Q: How can a nanobody grip a surface where oily side chains lie among both acids and lysines?

A: It has to cover the oily parts while giving nearby charges suitable partners. The surface here belongs to a GmrSD restriction endonuclease C-terminal domain-containing protein from Alphaproteobacteria. All structures and binding effects discussed come from computational prediction, not laboratory testing.

Q: The target sequence is: MTVRLIILLSIVCSGPAGAHGGGLNSDGCHNELKKGNYHCHRNSDTPDTESRDKPLRHTPYWRDLYSYRSYPTNISTGFYTDMKCPTNIDHVVSLKDAHESGGFNWSSSKRTRFANDKSNHVPSCRVINSSKGSSTPKDFFRKSSDGRGMDYEIKDRCAYVEIYFKVKKKYNLSFTNNAPEVFAQCGIALK

The starting nanobody, our first baseline, is: QVQLVESGGGLVQAGGSLRLSCAASGSISSTDIMGWYRQAPGKQRELVATIDGDGDIYYADSVKGRFTISRDNAKNTVYLQMNSLKPEDTAVYYCRHIPSTSEGLGKYWGQGTQVTVSS

Predicted complex (target, then binder):
């Protein structure tokens, strides 16, 4: 039986600041990483809304910070490959990418808004979504021969790049880990 | 299938104004990203402006403060109001549609409308 540790002692994600010290219960945030489901509930029922809205200073990424509410797609064609497939929702700018490019400075409410912003959502074949992970456009376009790429043909690379760019601008996120030439091929000049 | 038709281009003197329209002949979700690109002779096509379903807008630095993008979801139309036009704005202007959560993934570009700004 796997017991999720609730972190109580820090304002960063590893601290026991949650209601359940020692990690005996994951009731602070319900996260079944094996199933890919993510659910944060207000476990404490404590009125600590102010602490949840304050930015996390220099925190490492973890998915539970972003309170994504998953939803089923009614779409049977994946955005990236234009193939008929079982789909789920992909964050075009992944939660990890967003966190590392500026989201670590966000309040809890802004993290939640980002995670649930449908302008950053596309239906993706589950296989493609898993293969993409938290990749930036450069890494997502790489061949798998180096162990970091994807072997599938991306049908409209510029449609993906355009969404990625727009979302990063919407949230004032950094492009530091992005290759400018990938955007230039789509008519987008990174500064 | 969505078809995009641009209109409103033409010849105008520097300092003048034009309003471009892009009408969609198919269904466009209010959540889709609409935008304008332009391509001057011998140059690469470049992004000018975008608007998403939340009304969030991006402008390229070269047009910021002079151009205004807007959309009318009831008419399936996106507009580009171009003021204080300069000779370097001379280009073919293309409408772009990028579906996000909509069914039907494809490349949607208009045929383009010529804008010529004389000095």
């Amino acid at each position: 039986m796997t017991v999720r540790l609730i972190i109580l002692l820090s304002i960063v994600c590893s601290g026991p600041a949650g209601a359940h010290g020692g990690g005996l219960n994951s009731d602070g945030c319900h996260n079944e990483l094996k199933k890919g489901n993510y659910h944060c509930h207000r476990n404490s029922d404590t009125p600590d809304t102010e602490s949840r809205d304050k930015p996390l200073r220099h925190t490492p990424y973890w998915r539970d910070l972003y309170s994504y509410r998953s939803y089923p797609t009614n779409i049977s064609t994946g955005f990236y490959t234009d193939m008929k497939c079982p789909t789920n929702i992909d964050h075009v700018v992944s939660l990890k990418d967003a966190h590392e490019s500026g989201g670590f400075n966000w309040s809890s409410s802004k993290r939640t808004r980002f995670a649930n912003d449908k302008s950053n959502h596309v239906p993706s074949c589950r296989v493609i979504n898993s293969s993409k992970g938290s990749s930036t456009p450069k890494d997502f376009f790489r061949k798998s021969s180096d162990g970091r790429g994807m072997d599938y043909e991306i049908k409209d690379r510029c449609a993906y790049v355009e969404i990625y760019f727009k979302v990063k601008k919407k949230y004032n996120l950094s492009f530091t880990n992005n290759a400018p030439e990938v955007f230039a091929q789509c008519g987008i000049a990174l500064k | 299938q969505v078809q995009l038709v641009e209109s409103g281009g033409g010849l105008v003197q520097a300092g003048g104004s034009l309003r471009l329209s892009c009408a969609a002949s198919g269904s466009i979700s209010s959540t889709d990203i609409m935008g304008w690109y332009r391509q001057a002779p011998g140059k690469q096509r470049e992004l000018v402006a975008t608007i998403d379903g939340d009304g969030d807008i991006y402008y390229a630095d070269s047009v910021k403060g002079r151009f205004t993008i807007s959309r009318d979801n009831a008419k399936n139309t996106v507009y580009l109001q171009m003021n204080s036009l300069k000779p370097e704005d001379t280009a073919v202007y293309y409408c772009r549609h990028i579906p996000s959560t909509s069914e039907g993934l494809g490349k949607y570009w208009g045929q383009g409308t010529q804008v010529t700004v004389s000095s």

Numbering runs sequentially along each chain, without an antibody scheme. Binder Gly53 in CDR2 has no steady contact, and Thr101 in CDR3 grazes target Ile75, Lys118, His121 and Pro123. Would G53P/T101S make a poorer binder?

A: Yes, a poorer one is predicted. Pro53 makes no lasting contact, Ser101 brushes target Ile75 and Phe79, and binder Asp52 loses its salt bridge to target Lys170. Either mutation could be responsible.

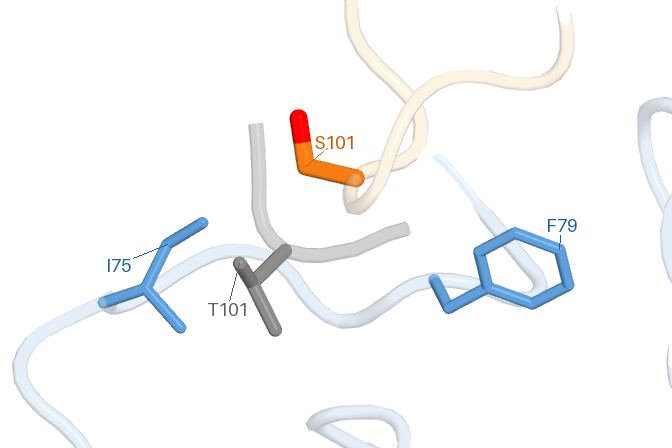
T101S near target Ile75 and Phe79, with the old side chain gray, the new one orange and target residues blue. These views use one predicted model apiece and draw its polar contacts as dashes; the text follows the consensus of the predictions, so the two can differ.

Q: Binder Tyr58 in CDR2 rests on target Phe165 and Lys169, while Ile57 grazes target Lys166 and CDR3's Gly106 grazes target Asp156. How would I57N/Y58D/G106N fare?

A: Likely far worse than the baseline, with no reliable pose. Swapping an aromatic ring for a short acid beside Phe165 is one plausible cause.

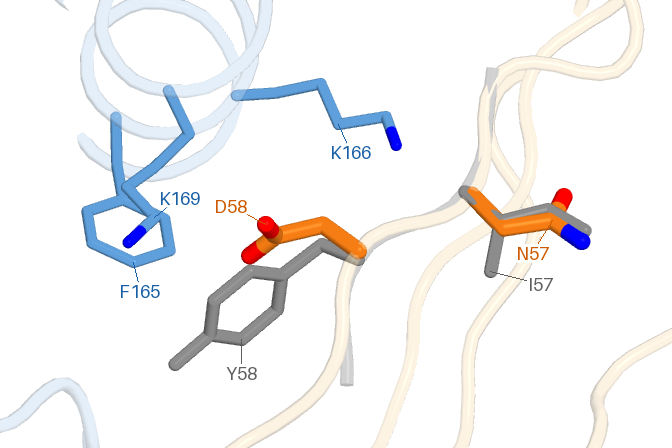
Y58D and I57N with target Phe165, Lys166 and Lys169.

Q: Binder Asp56 in CDR2 pairs with target Lys166 and lies against Lys170. In CDR3, Arg96 pairs with target Asp156 and Glu162, and Leu105 contacts target Phe79. What does D56Q/R96P/L105F do?

A: Predicted binding becomes much weaker, and the placement is uncertain. Two complementary charges disappear and proline constrains the backbone, any of which could matter.

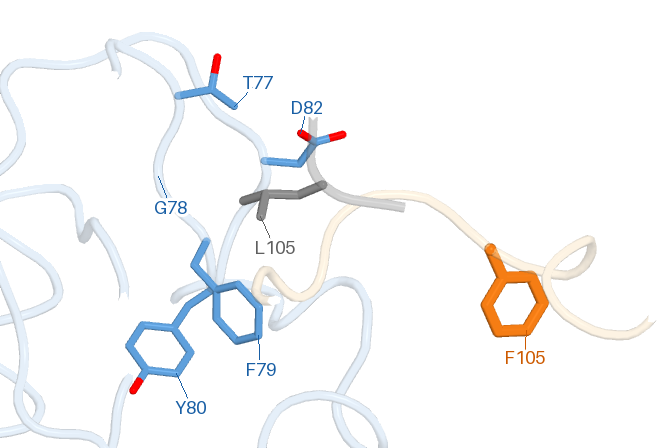
L105F with target Thr77, Gly78, Phe79, Tyr80 and Asp82.

Q: Binder Thr50 in CDR2 sits against target Lys166. Characterise the outcome of T50E.

A: Severely impaired binding is predicted, with no dependable pose. An acid might seem to suit lysine, but target Glu162 is also close, so repulsion or crowding may dominate.

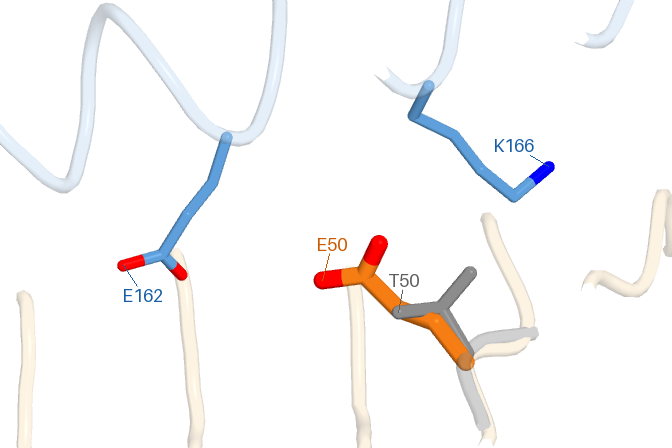
T50E with target Glu162 and Lys166.

Q: Binder Glu103 in CDR3 only brushes target Ile75. Would E103G make a poorer binder?

A: No, a far better one is predicted, and it becomes the baseline. Gly103 has no steady contact, but binder Ile98 now reaches target Phe79. Glycine may let this version of the loop settle differently.

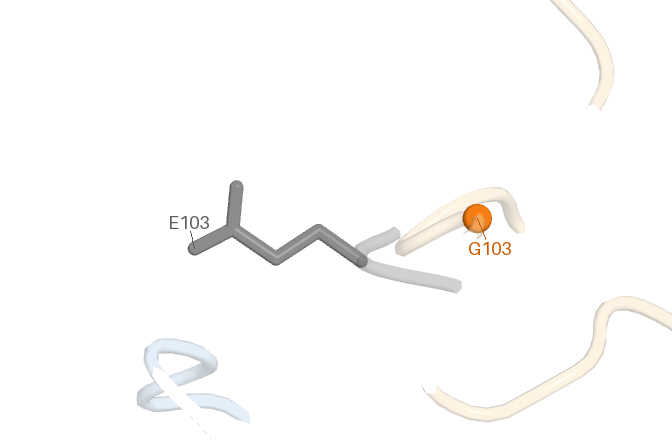
E103G, with no target residue close enough to be drawn.

Q: In CDR2, Ile51 grazes target Lys166, while Asp56 forms a salt bridge and a backbone hydrogen bond with it and touches Lys170. How would I51F/D56L fare?

A: Likely far worse, without a convincing pose. Leucine cannot pair with the lysines, though the larger Phe51 might also disturb the binder's fold.

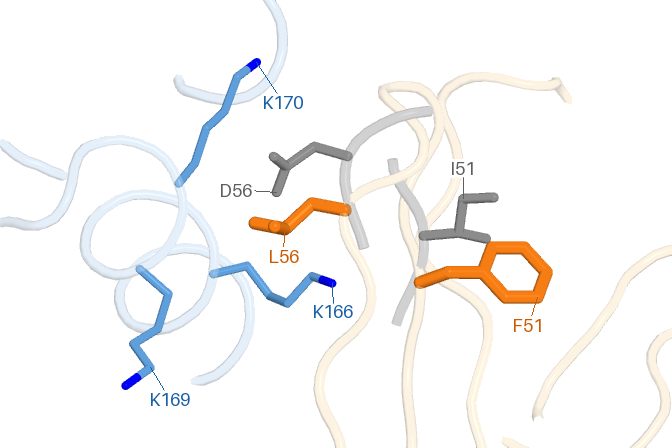
D56L and I51F with target Lys166, Lys169 and Lys170.

Q: Binder Asp52 in CDR2 bridges target Lys166 and Lys170, and Arg96 bridges target Asp156 and Glu162. What follows from D52Y/R96N?

A: Much weaker binding is expected, and no pose can be trusted. Both mutations remove salt bridges, a likely cost that cannot be divided between them.

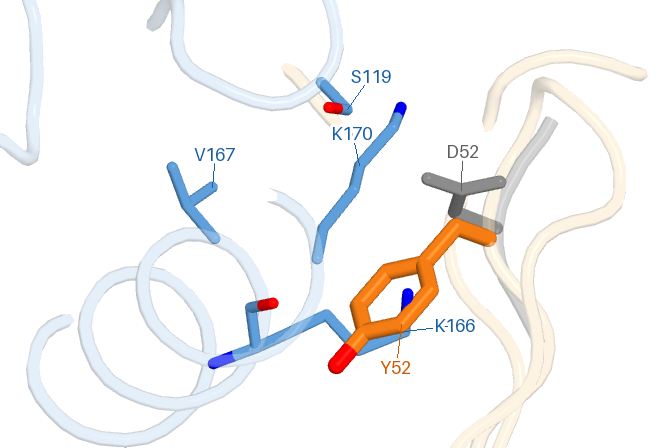
D52Y with target Ser119, Lys166, Val167 and Lys170.

Q: In CDR3, Ser100 has no stable contact, while Thr101 now lies against target Ile89, His121, Val122 and Pro123. Characterise S100I/T101S.

A: Improved binding is predicted, and both mutations join the baseline. Ile100 lightly touches target Phe79, His121, Val122, Pro123 and Ile163, while Ser101 only grazes Ile75. Isoleucine may take over some of threonine's role, but the CDR2 salt bridges also shift, so the cause is unclear.

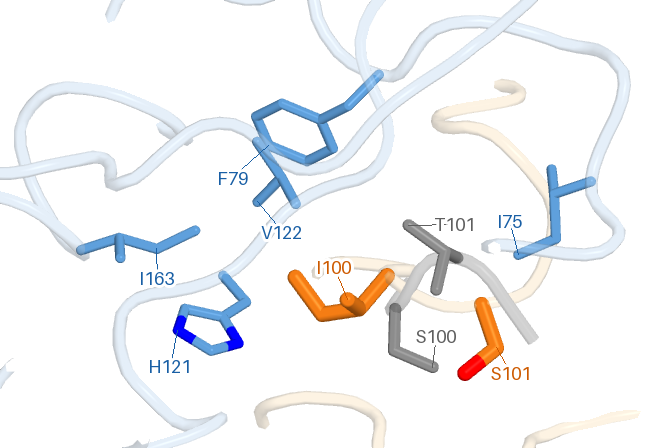
T101S and S100I with target Ile75, Phe79, His121, Val122 and Ile163.

Q: Ile100 has those light contacts, and Gly103 now skims target Ile75, Thr77, Phe79 and Asp82. Would I100T/G103E make a poorer binder?

A: No, it is predicted to be about as good, so the baseline stays. Thr100 no longer reaches Phe79, while Glu103 lies against Ile75 and hydrogen-bonds to target Ser76 and Thr77. Glycine's advantage may depend on its neighbours, or the two mutations may offset each other.

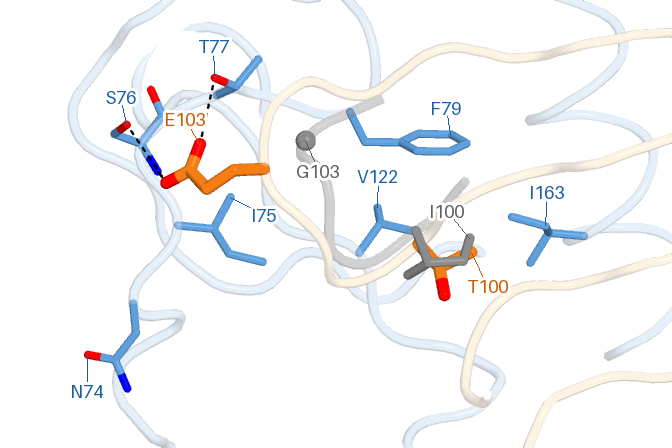
I100T and G103E with target Asn74 to Thr77, Phe79, Val122 and Ile163.

Q: Binder Ile57 now has no steady contact, Ile100 skims the target around His121, and Ser101 grazes target Ile75. How would I57T/I100S/S101Y fare?

A: Likely better, and all three are carried forward. Thr57 has no lasting contact and Ser100 only light ones, but Tyr101 lies against target Lys118 and His121, with a backbone hydrogen bond to His121. Binder Pro99 gains target Phe79, and Lys107 bonds to the backbone of target Lys155. The ring may anchor CDR3, though this step cannot isolate it.

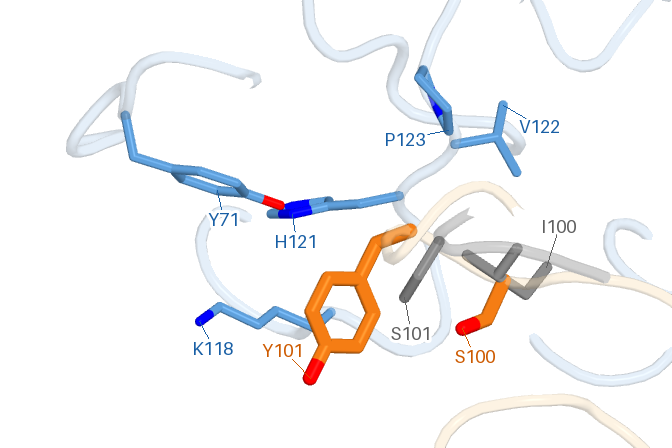
S101Y and I100S with target Tyr71, Lys118, His121, Val122 and Pro123.

Q: Binder Tyr58 still covers target Phe165 and Lys169, and Gly106 has no steady partner. What does Y58M/G106T do?

A: Predicted binding becomes much weaker. Met58 keeps the same partners and Thr106 finds none, but those new Pro99 and Lys107 contacts vanish, along with Tyr101's backbone bond. Methionine may replace the ring poorly, or threonine may distort CDR3.

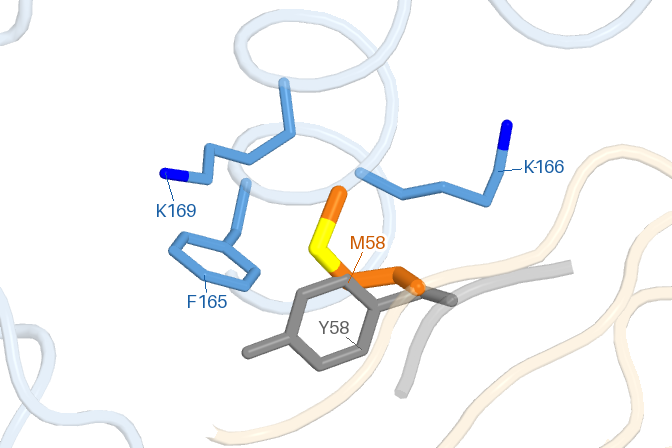
Y58M with target Phe165, Lys166 and Lys169.

Q: In CDR3, Ile98 nestles against target Phe79, Ala159, Glu162 and Ile163, and Ser102 brushes target Ile75. Characterise I98Q/S102K.

A: Greatly impaired binding is predicted. Gln98 hydrogen-bonds to Glu162 but leaves Phe79 and Ile163, while Lys102 still just brushes Ile75. A polar amide probably suits this oily patch badly, though the lysine may contribute.

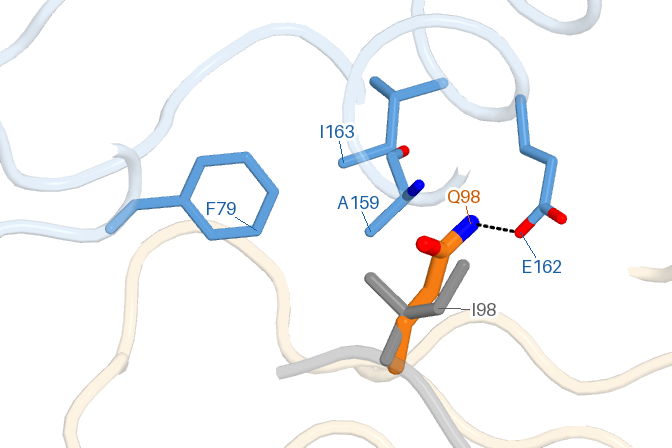
I98Q with target Phe79, Ala159, Glu162 and Ile163.

Q: Binder Ile51 grazes target Lys166, Thr57 has no steady contact, and Tyr101 rests on target Lys118 and His121. Would I51A/T57R/Y101L make a poorer binder?

A: No, about as good by prediction, and the baseline stands. Ala51 and Arg57 make no lasting contacts. Leu101 keeps both partners without the backbone bond, suggesting that nonpolar bulk can stand in for the ring.

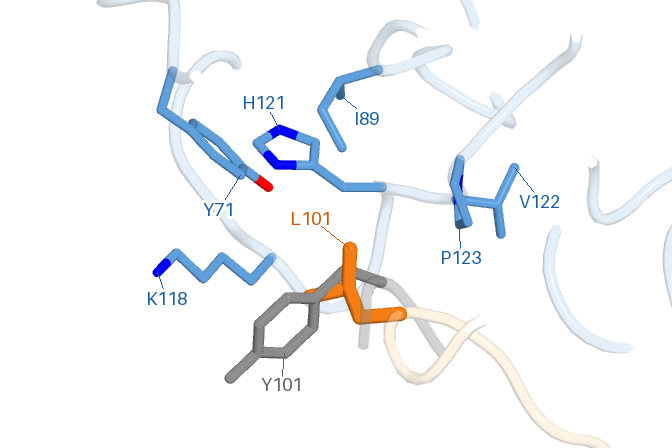
Y101L with target Tyr71, Ile89, Lys118, His121, Val122 and Pro123.

Q: Ile98 fills its oily patch, and Ser100 skims target His121 and Pro123. Lys107, also in CDR3, pairs with target Asp82, bonds to the backbones of Phe79 and Lys155, and touches Asp156 and Ala159. How would I98Y/S100F/K107Q fare?

A: Likely far worse, with no credible pose. Two added rings may crowd the interface, and glutamine lacks lysine's charge.

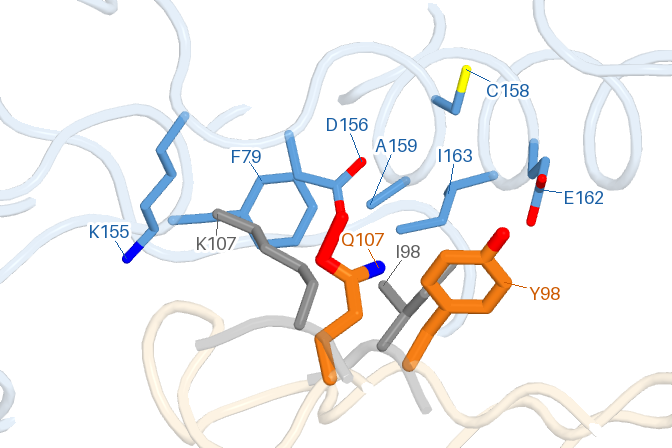
K107Q and I98Y with target Phe79, Lys155, Asp156, Cys158, Ala159, Glu162 and Ile163.

Q: Tyr101 has its backbone bond to target His121 and packing with His121 and Lys118. What does Y101E alone do?

A: Much weaker binding is predicted. Glu101 merely grazes target Ile75 and Lys118, forming no salt bridge, and binder Pro99 loses target Phe79. The site seems to reward covering the lysine more than offering it an acid.

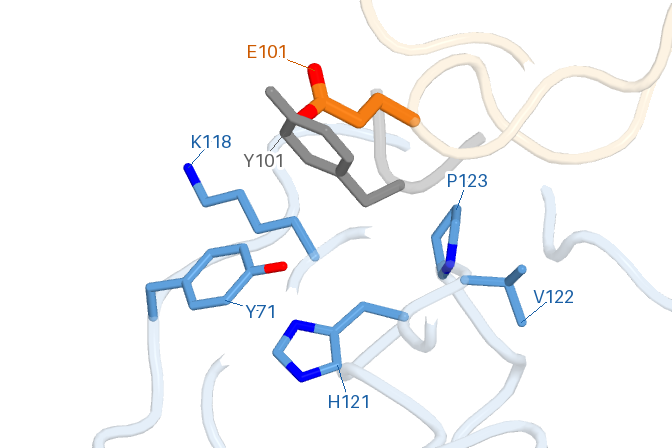
Y101E with target Tyr71, Lys118, His121, Val122 and Pro123.

Q: From the same Tyr101 contacts, characterise Y101S.

A: Impaired binding is predicted, less severely than with glutamate. Ser101 keeps its packing and backbone bond with His121 and adds a hydrogen bond to target Tyr71, but leaves Lys118. The lost bulk probably outweighs the added bond.

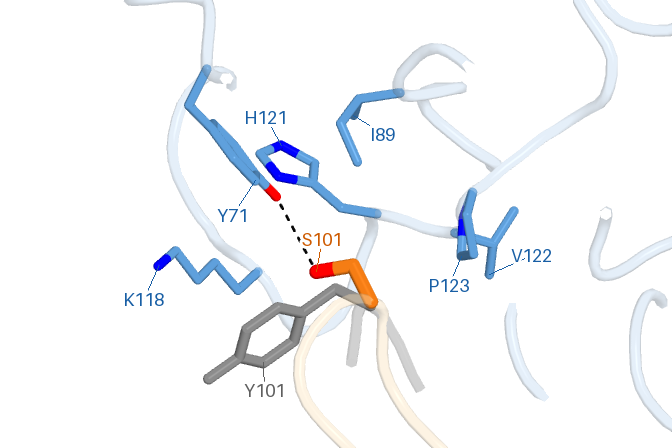
Y101S with target Tyr71, Ile89, Lys118, His121, Val122 and Pro123.

Q: Ile33 in CDR1 touches target Ile163, and Ile98 contacts target Phe79, Ala159, Glu162 and Ile163. Would I33Y/I98L make a poorer binder?

A: No, it is modelled as about equal, and the baseline is kept. Tyr33 adds contacts with target Ser119 and Lys166, including a hydrogen bond to Ser119's backbone. Leu98 retains all its partners except Phe79, so gain and loss may cancel.

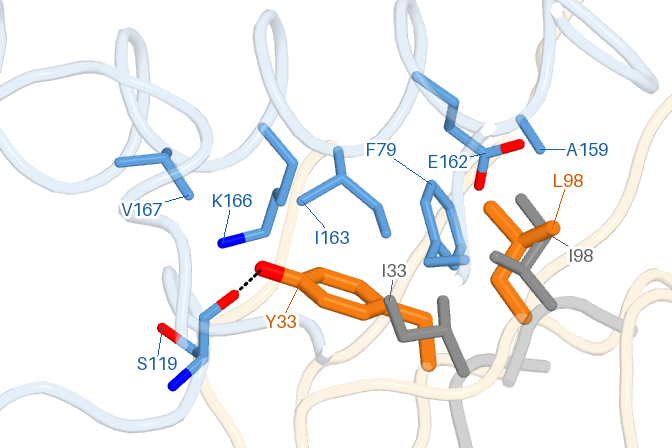
I98L and I33Y with target Phe79, Ser119, Ala159, Glu162, Ile163, Lys166 and Val167.

Q: Binder Asp56 now pairs with target Lys170 and keeps its backbone bond with Lys166, while Tyr101 covers target Lys118 and His121. How would D56W/Y101E fare?

A: Likely far worse. Trp56 lies along target Lys166, Lys169 and Lys170 without those polar bonds, and Glu101 keeps only Lys118. Y101E is already very costly alone, so tryptophan's share is unknown.

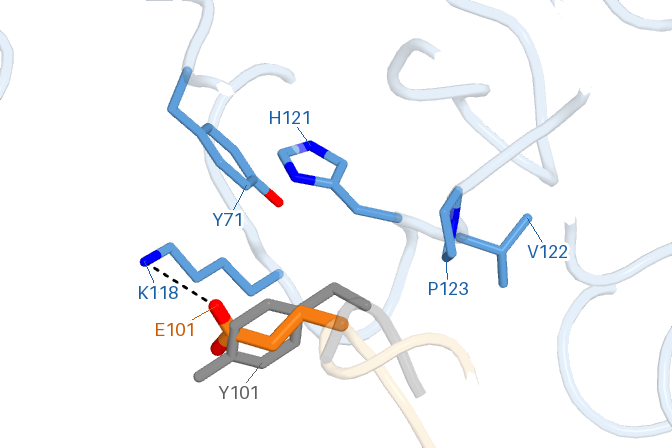
Y101E with target Tyr71, Lys118, His121, Val122 and Pro123.

Q: Which design is best overall?

A: The baseline from step ten, which differs from the start by I57T/T101Y/E103G. It is predicted to bind far better, with a confidently modelled interface.

Its sequence is: QVQLVESGGGLVQAGGSLRLSCAASGSISSTDIMGWYRQAPGKQRELVATIDGDGDTYYADSVKGRFTISRDNAKNTVYLQMNSLKPEDTAVYYCRHIPSYSGGLGKYWGQGTQVTVSS

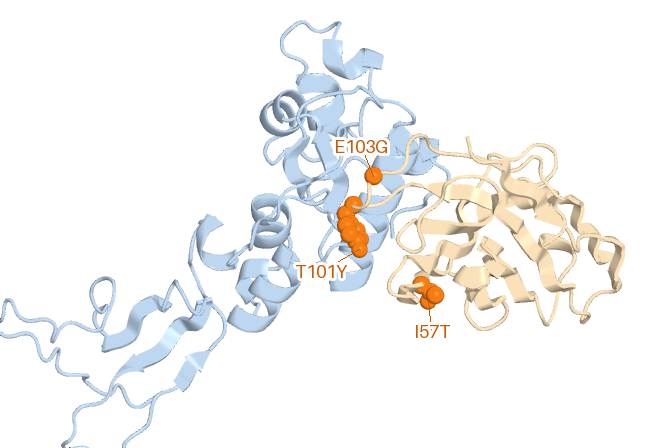
The whole final complex, with the target pale blue, the binder pale orange and side chains that differ from the start as orange spheres.

Q: What does this target want from a binder?

A: In CDR3, the predictions favor an aliphatic residue at 98 against target Ala159 and Ile163, and tyrosine or perhaps leucine at 101 against target Lys118 and His121. Glycine at 103 helps, at least in the starting loop.

They also favor keeping binder Asp52 and Asp56 facing target Lys166 and Lys170, Arg96 and Lys107 facing target Asp156 and Asp82, and Tyr58 on target Phe165, although these are only ever changed alongside other mutations. The framework contacts remain untested: Tyr37 with target Glu162, Gln44 with Ala184 and Gln185, and Leu47 with Phe165, Gly187 and Ile188.

The predictions argue against glutamate at 50 or 101, serine in place of Tyr101 and, less certainly, trading the oily packing at 98 for a hydrogen bond.